Biochemist: The target is a phosphotransferase system EIIB component type 2/3 domain-containing protein from Bacillota: MAEGKLILCVCGGGINTSLNAKNKINEYLSEQGIHDVEVIHAMIGDINPYRGRPNMVVVWMTQIDPTFDAPGVQGMSFVIGSKKAKAQLCEQIVQKLNEVCGG

The starting minibinder is: SEYMIKRVLRKFVRENAAPGVSPDEVIRLIFSHIRGLGLSITPKNVAEYMKQFPVDNEGDAREFMRDMKRLQ

Co-folded model of the target and the binder:
Amino acid sequence: MAEGKLILCVCGGGINTSLNAKNKINEYLSEQGIHDVEVIHAMIGDINPYRGRPNMVVVWMTQIDPTFDAPGVQGMSFVIGSKKAKAQLCEQIVQKLNEVCGG
Amino acid sequence: SEYMIKRVLRKFVRENAAPGVSPDEVIRLIFSHIRGLGLSITPKNVAEYMKQFPVDNEGDAREFMRDMKRLQ
Repeated sequence: MAEGKLILCVCGGGINTSLNAKNKINEYLSEQGIHDVEVIHAMIGDINPYRGRPNMVVVWMTQIDPTFDAPGVQGMSFVIGSKKAKAQLCEQIVQKLNEVCGG
Repeated sequence: SEYMIKRVLRKFVRENAAPGVSPDEVIRLIFSHIRGLGLSITPKNVAEYMKQFPVDNEGDAREFMRDMKRLQ
């Protein structure tokens, strides 16, 4: 069985920024009628179990780790950005996820 | 100084950042990203970095940019 679709939000020291990103993404997915995507948040020290996982996009509240072997975006707009910037980021994340999963 | 930069940033972040996230946590992230680019924390570098995050309140954005310029 193929693994499901995942959006992983990663923070460095405090959990609130990745949790905020998770909540905003879940709100967007609900508004779009998308129900087959799991969204989680984690601290950067806890993400190694997800390394190499298929069907995943990472939202980095930290600097993007290019060695993590997964598609990623910078997520700071969820914390300090306009409503338009946040919506555009959500669209980008979903588009990347569809590309990784083959649509 | 970083103290004065933080003071200006804290006001801006408190009024414009996502609810439920502490302003000091947001400031730490901003500084971390600037330092990750190999840049020091100066009013000029902070102002330039923050341009990529337009906020809904344009008046707050103009005040922030003015305050950072005054610290230069």

Structural biologist: Every structure and outcome here is a computed prediction, with no laboratory measurement behind it.

Biochemist: The first step swaps binder phenylalanine 53 to arginine and proline 54 to isoleucine. In that loop, Phe53 rests on target Met76, Ser77 and Ile80, while Pro54 shares a backbone hydrogen bond with target Ser82. Beneficial, detrimental or neutral?

Structural biologist: Strongly detrimental, by prediction. No reliable binding pose emerges, perhaps because a charge suits that greasy patch poorly, though either swap could be responsible.

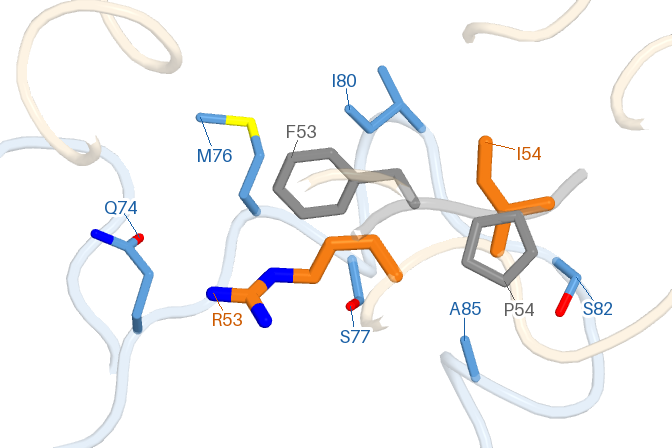
Phenylalanine 53 to arginine and proline 54 to isoleucine near target Met76, Ile80 and Ser82, with old side chains gray, new ones orange and target residues blue. These views use one predicted model apiece and draw its polar contacts as dashes; only those that persist from model to model count as bonds in the text.

Biochemist: Binder loop residue Ala17 grazes target Val79 and Ile80, and binder Asp56 leans on target Ser82. True or false: alanine 17 to serine with aspartate 56 to histidine weakens binding.

Structural biologist: True, predicted binding is far weaker. The binder's placement becomes uncertain, which those modest contacts don't explain.

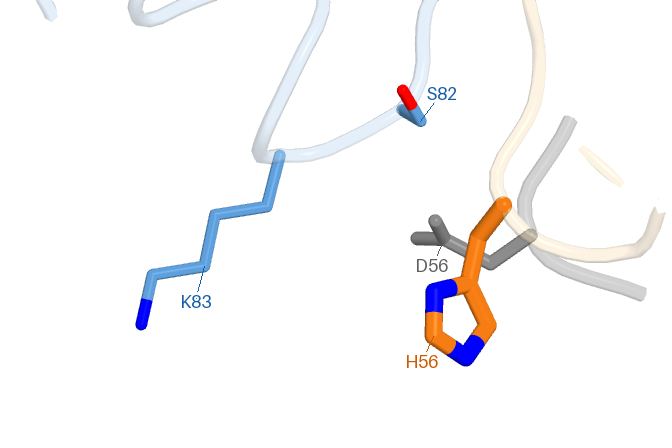
Aspartate 56 to histidine, beside target Ser82 and Lys83.

Biochemist: Leu29, in the binder's second helix, contacts target Met76; its loop residue Val55 brushes target Ile80 and Ser82. Is leucine 29 to valine with valine 55 to phenylalanine an improvement?

Structural biologist: No, a predicted setback, with no dependable pose. Valine may shorten the reach to the target, or phenylalanine may crowd the loop.

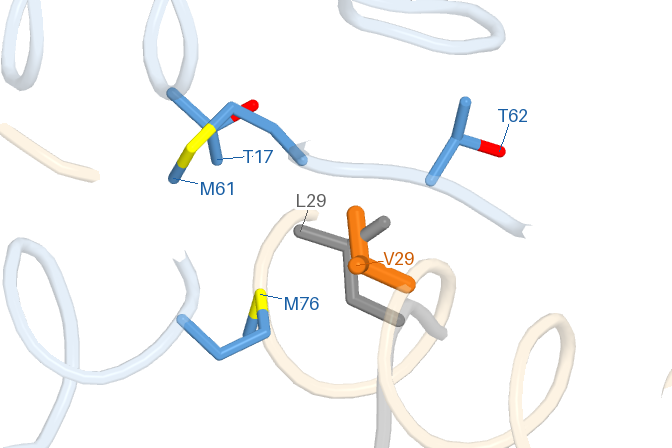
Leucine 29 to valine, near target Met61, Thr62 and Met76.

Biochemist: How would you label phenylalanine 53 to proline with aspartate 56 to glutamate, where the binder meets target Met76, Ser77, Ile80 and Ser82?

Structural biologist: Detrimental in the prediction. The binder finds no convincing position, plausibly because proline cannot cover the surface the aromatic ring does.

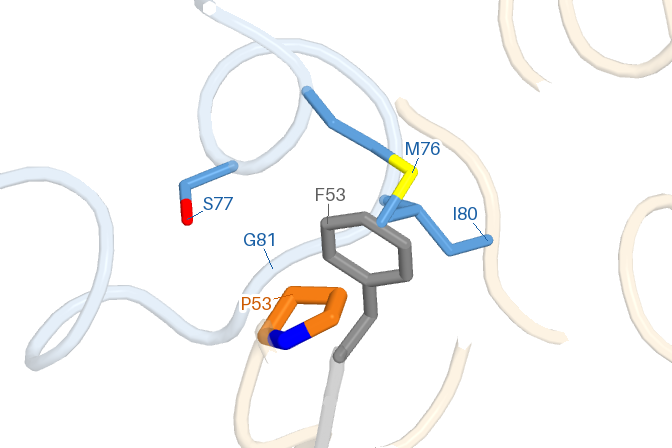
Phenylalanine 53 to proline, near target Met76, Ser77 and Ile80.

Biochemist: Binder Val26 sits against target Val79, and binder Pro54 bonds to target Ser82. True or false: valine 26 to methionine with proline 54 to leucine loosens binding.

Structural biologist: True, as modelled. Methionine reaches target Met76, Val79 and Ile80, but the backbone bond to Ser82 disappears, as does packing by binder Ala18, Glu25 and Leu29. Those losses may outweigh the gains.

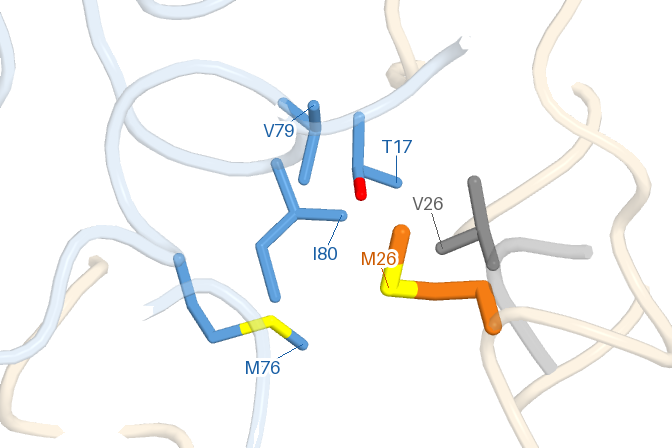
Valine 26 to methionine, near target Met76, Val79 and Ile80.

Biochemist: Binder Ile30, in the second helix, only skims target Met76. Does isoleucine 30 to methionine improve on the parent sequence?

Structural biologist: No, it is predicted to do worse. Methionine settles against target Met76 and Ile80, so the contacts don't explain the decline.

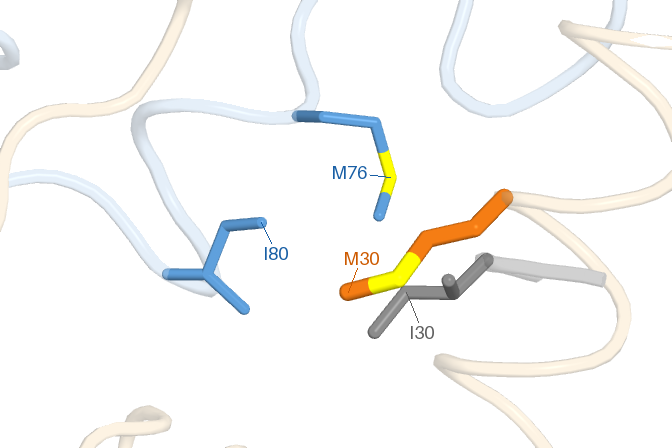
Isoleucine 30 to methionine, beside target Met76 and Ile80.

Biochemist: Binder His33 hydrogen-bonds to the target's Met61 backbone and Gln63, and touches its Thr62 and Met76. Which label fits histidine 33 to arginine, with aspartate 56 to asparagine beside target Ser82?

Structural biologist: Severely detrimental, as computed, leaving no trustworthy pose. Arginine may be too long for that polar site, although the swaps aren't separated.

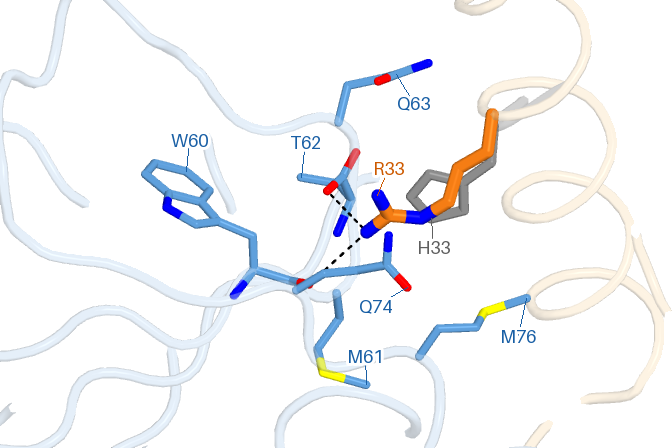
Histidine 33 to arginine, near target Met61, Thr62 and Gln63.

Biochemist: Binder Glu25 touches target Gly14, and binder Leu29 touches target Met76. True or false: glutamate 25 to lysine with leucine 29 to isoleucine binds less tightly.

Structural biologist: True, by prediction, and the docking becomes uncertain. The target's glycine loop may disfavor a positive charge, or isoleucine may suit the binder's helix less well.

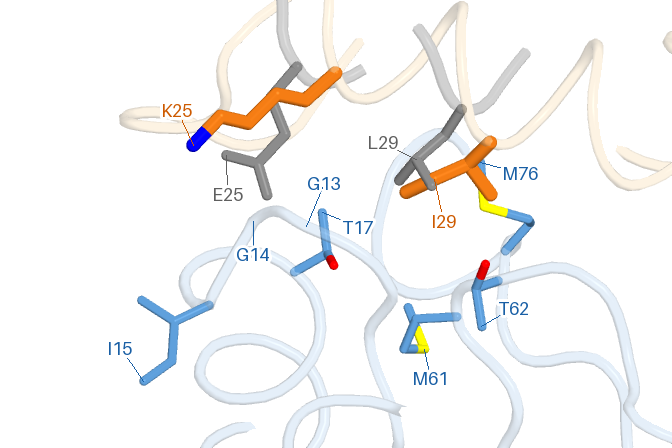
Leucine 29 to isoleucine and glutamate 25 to lysine, near target Gly14 and Met76.

Biochemist: Is leucine 29 to methionine with histidine 33 to glutamate an improvement? Both old binder residues touch target Met76, and the histidine bonds to target Met61 and Gln63.

Structural biologist: No, a computed decline without a settled pose. Disrupting the histidine's hydrogen bonds is one possible cause.

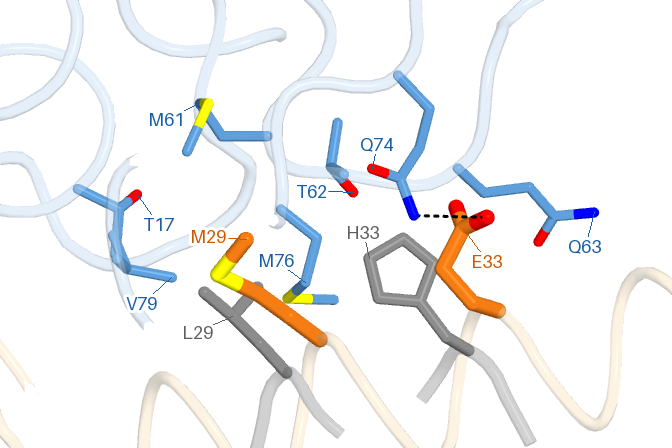
Histidine 33 to glutamate and leucine 29 to methionine, near target Met61, Gln63 and Met76.

Biochemist: Take leucine 29 to glutamate, at the contact with target Met76, and proline 54 to glutamate, at the backbone bond with target Ser82. Beneficial, detrimental or neutral?

Structural biologist: Predicted beneficial, and both swaps enter the parent sequence. Binder Glu29 hydrogen-bonds to target Thr62 and the backbone of Gly12, Gly13 and Gly14. Binder Glu25 gains bonds to target Asn16, while binder Glu54 keeps the backbone bond. Glycine-rich loops often cradle anions with their backbone NH groups, so Glu29 is the likelier contributor, though it isn't isolated.

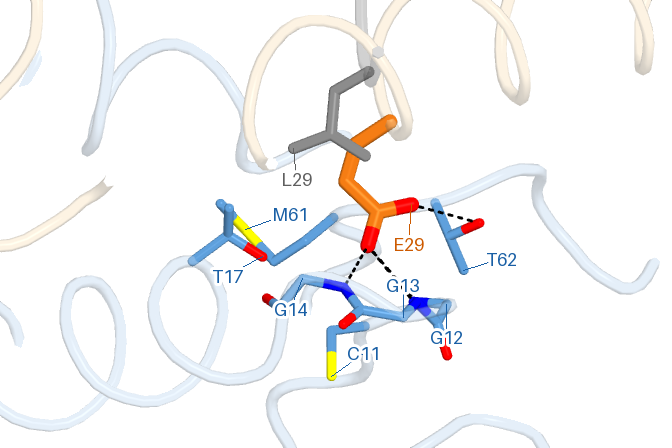
Leucine 29 to glutamate, near target Gly12, Gly13, Gly14 and Thr62.

Biochemist: Binder loop residue Ala18 shares a backbone hydrogen bond with target Val79. True or false: alanine 18 to serine weakens binding.

Structural biologist: False; predicted binding tightens, and serine joins the parent sequence. It keeps that bond, nestles against Val79, and adds bonds to the target's Phe78 backbone and Lys86. A small hydroxyl apparently reaches polar partners without crowding them.

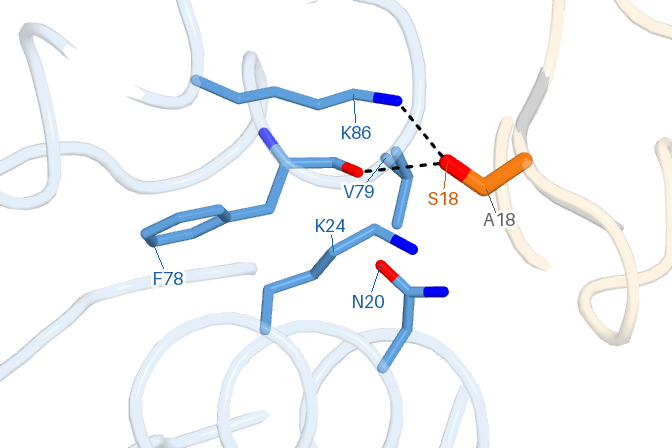
Alanine 18 to serine, near target Phe78, Val79 and Lys86.

Biochemist: Neighboring binder Ala17 lightly touches target Val79 and Ile80. Is alanine 17 to isoleucine an improvement?

Structural biologist: No, the prediction worsens. Isoleucine merely grazes Val79, so the added bulk seems to buy no packing.

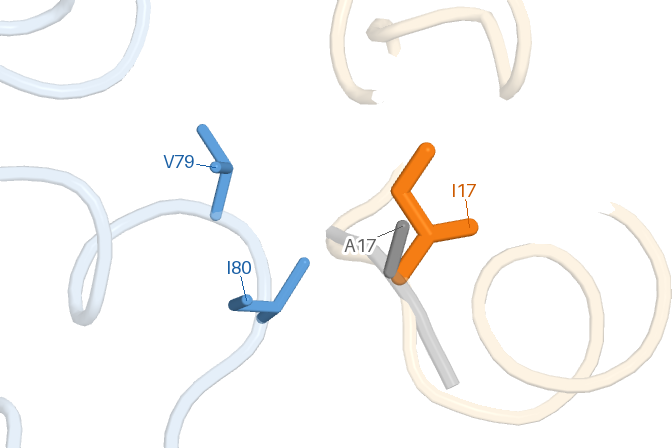
Alanine 17 to isoleucine, beside target Val79 and Ile80.

Biochemist: Tyr49, in the binder's third helix, touches and hydrogen-bonds to target Gln74. What label goes to tyrosine 49 to serine, with aspartate 56 to threonine at the target Ser82 contact?

Structural biologist: Detrimental, as modelled. Serine makes no lasting contact, threonine scarcely reaches Ser82, and binder Ser18 loses its bond to target Lys86. Either swap might shift the binder's seating.

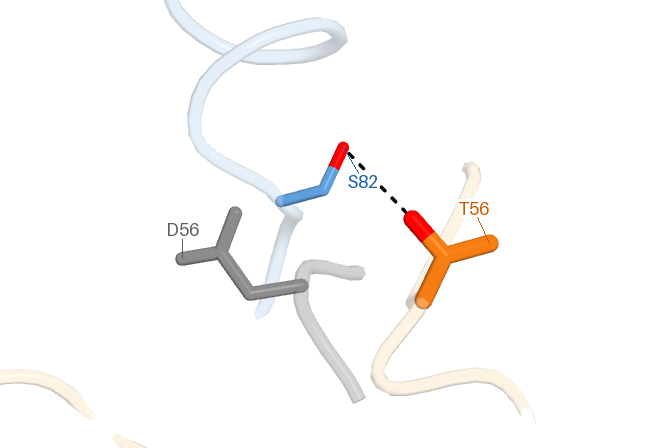
Aspartate 56 to threonine beside target Ser82, with the old binder overlaid on the new pose.

Biochemist: Binder Arg28, in the second helix, lies against target Gly13. True or false: arginine 28 to histidine weakens binding.

Structural biologist: False; expected binding is roughly equal, and the parent sequence keeps arginine. Histidine also meets Gly13, suggesting that this contact tolerates different side chains.

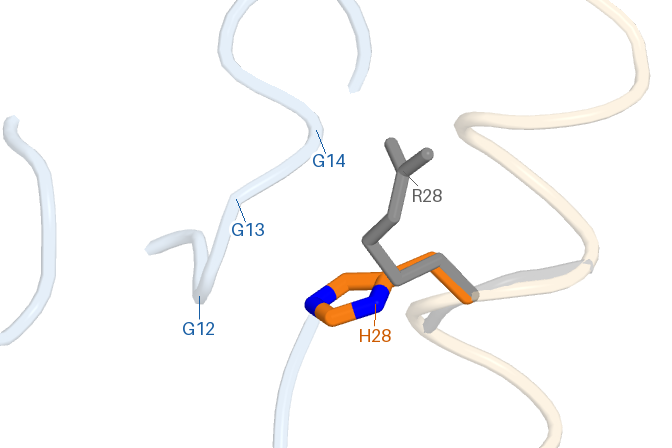
Arginine 28 to histidine, near target Gly12, Gly13 and Gly14.

Biochemist: Binder Phe53 covers target Met76, Ser77 and Ile80. Does phenylalanine 53 to tyrosine improve things?

Structural biologist: No, it loses ground in the prediction. Tyrosine hydrogen-bonds to target Gln74, but binder Gln52 loses its own bond there, and binder His33 and Met50 lose hydrophobic contacts. The hydroxyl may unsettle its neighbors.

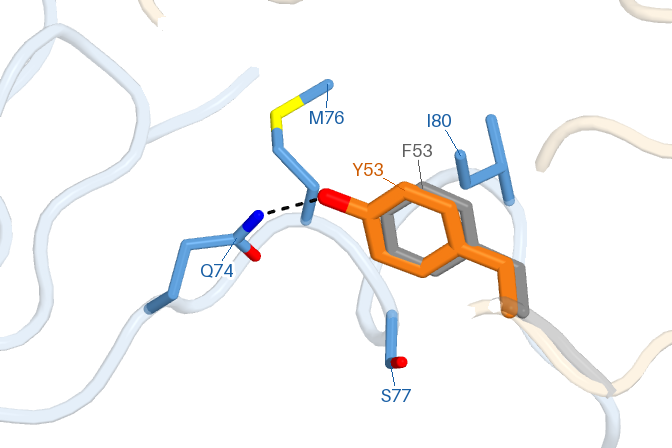
Phenylalanine 53 to tyrosine, near target Gln74, Met76 and Ile80.

Biochemist: Binder Met50 presses on target Ile80, and binder Asp56 on target Ser82. Choose a label for methionine 50 to isoleucine with aspartate 56 to leucine.

Structural biologist: Heavily detrimental, by prediction. Isoleucine hardly reaches Ile80, leucine moves onto it, and binder Ser18 loses its bond to target Lys86. The altered packing may pull the binder out of position.

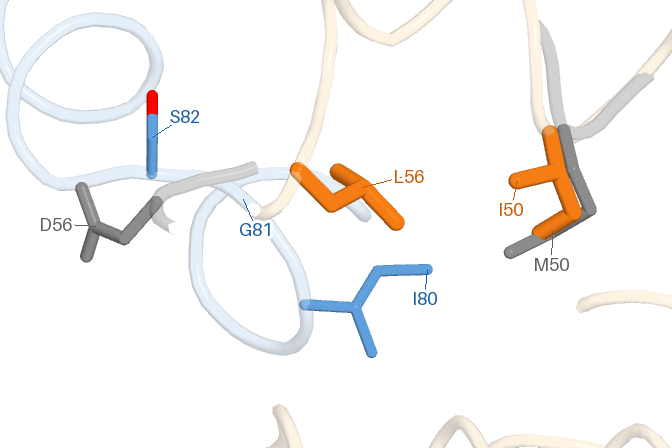
Aspartate 56 to leucine and methionine 50 to isoleucine near target Ile80 and Ser82, with the old binder overlaid on the new pose.

Biochemist: Binder His33 now bonds to the target's Met61 backbone and Gln74. True or false: histidine 33 to asparagine binds less tightly.

Structural biologist: False; modelled binding is about the same, so histidine stays. Asparagine keeps both bonds and adds others to target Gln63, but packs less, which may even out.

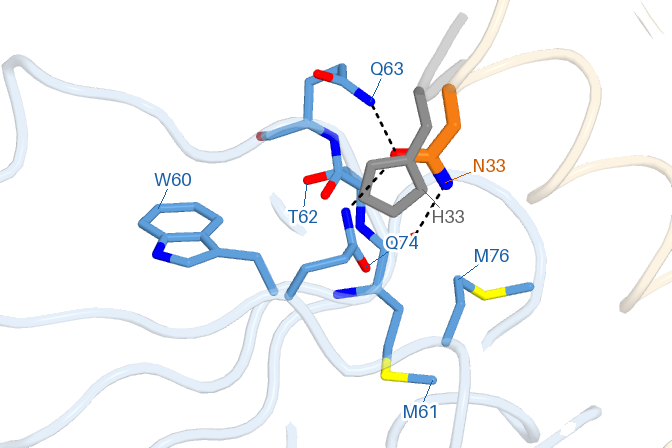
Histidine 33 to asparagine, near target Met61, Gln63 and Gln74.

Biochemist: Val13, in the binder's first helix, has no stable target contact, while His33 holds those same bonds. Is valine 13 to leucine with histidine 33 to glutamine an improvement?

Structural biologist: Yes, a large predicted one, and both enter the parent sequence. Glutamine bonds to target Gln74 and the backbone of Trp60 and Thr62. Leucine just brushes target Ile80, which binder Val26 and Ile30 now press against. Glutamine's flexible amide may fit better, and leucine may adjust helix packing; their shares are unknown.

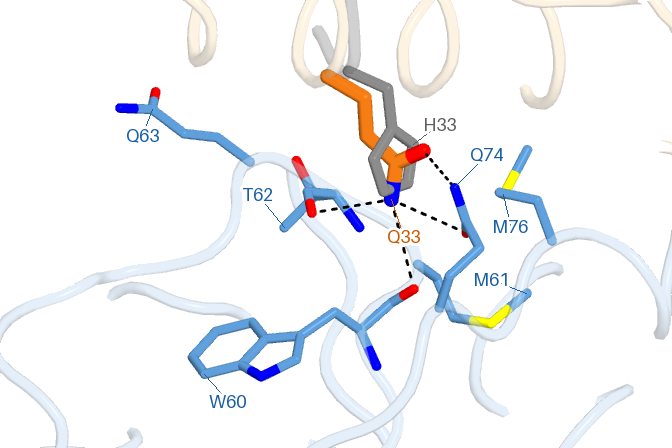
Histidine 33 to glutamine, near target Trp60, Thr62 and Gln74.

Biochemist: Binder Glu29 bonds to the target's glycine loop, and binder Ser32 skims target Thr62 and Gln63. Is glutamate 29 to tyrosine with serine 32 to histidine beneficial, detrimental or neutral?

Structural biologist: Sharply detrimental, as computed. Tyrosine lies on target Met61, Thr62 and Met76 without the glycine loop bonds, and histidine finds no steady partner. Losing the carboxylate is the likeliest cause.

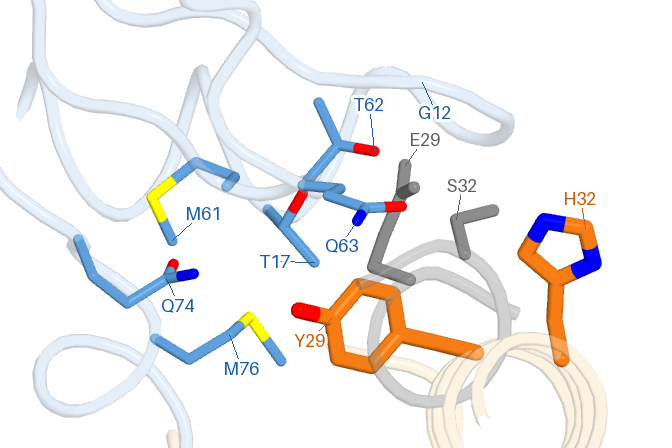
Glutamate 29 to tyrosine and serine 32 to histidine, near target Gly12, Thr62 and Met76.

Biochemist: Which design comes out best overall?

Structural biologist: The one carrying Leu13, Ser18, Glu29, Gln33 and Glu54, predicted to be far better than the start and to have a confidently placed interface: SEYMIKRVLRKFLRENASPGVSPDEVIREIFSQIRGLGLSITPKNVAEYMKQFEVDNEGDAREFMRDMKRLQ

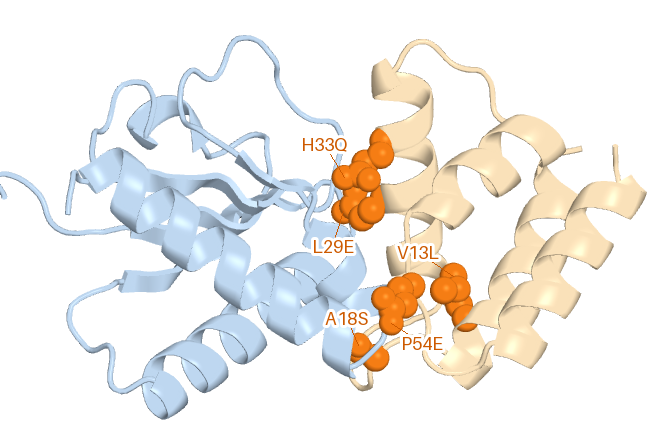
The final complex, with the target pale blue, the binder pale orange and changed side chains as orange spheres.

Biochemist: What does this target want from a binder?

Structural biologist: The predictions favor polar side chains that bond to the target's backbone. On the binder, that means glutamate at 29 for target Gly12 through Gly14, glutamate at 25 for target Asn16, and a small hydroxyl at 18 for target Phe78 and Lys86. Binder position 33 favors a neutral hydrogen-bonding residue, with glutamine doing best alongside Leu13. Binder Val26, Ile30, Met50 and Phe53 supply hydrophobic cover for the target's Met76, Val79 and Ile80 patch, while the binder backbone at 54 holds target Ser82.

They disfavor extra bulk at binder position 17, methionine at 30 and tyrosine at 53. Charged replacements at 33, removing the ring at 53, and replacing Glu29 or Asp56 also fare poorly, though only in paired swaps, so those cautions are less certain.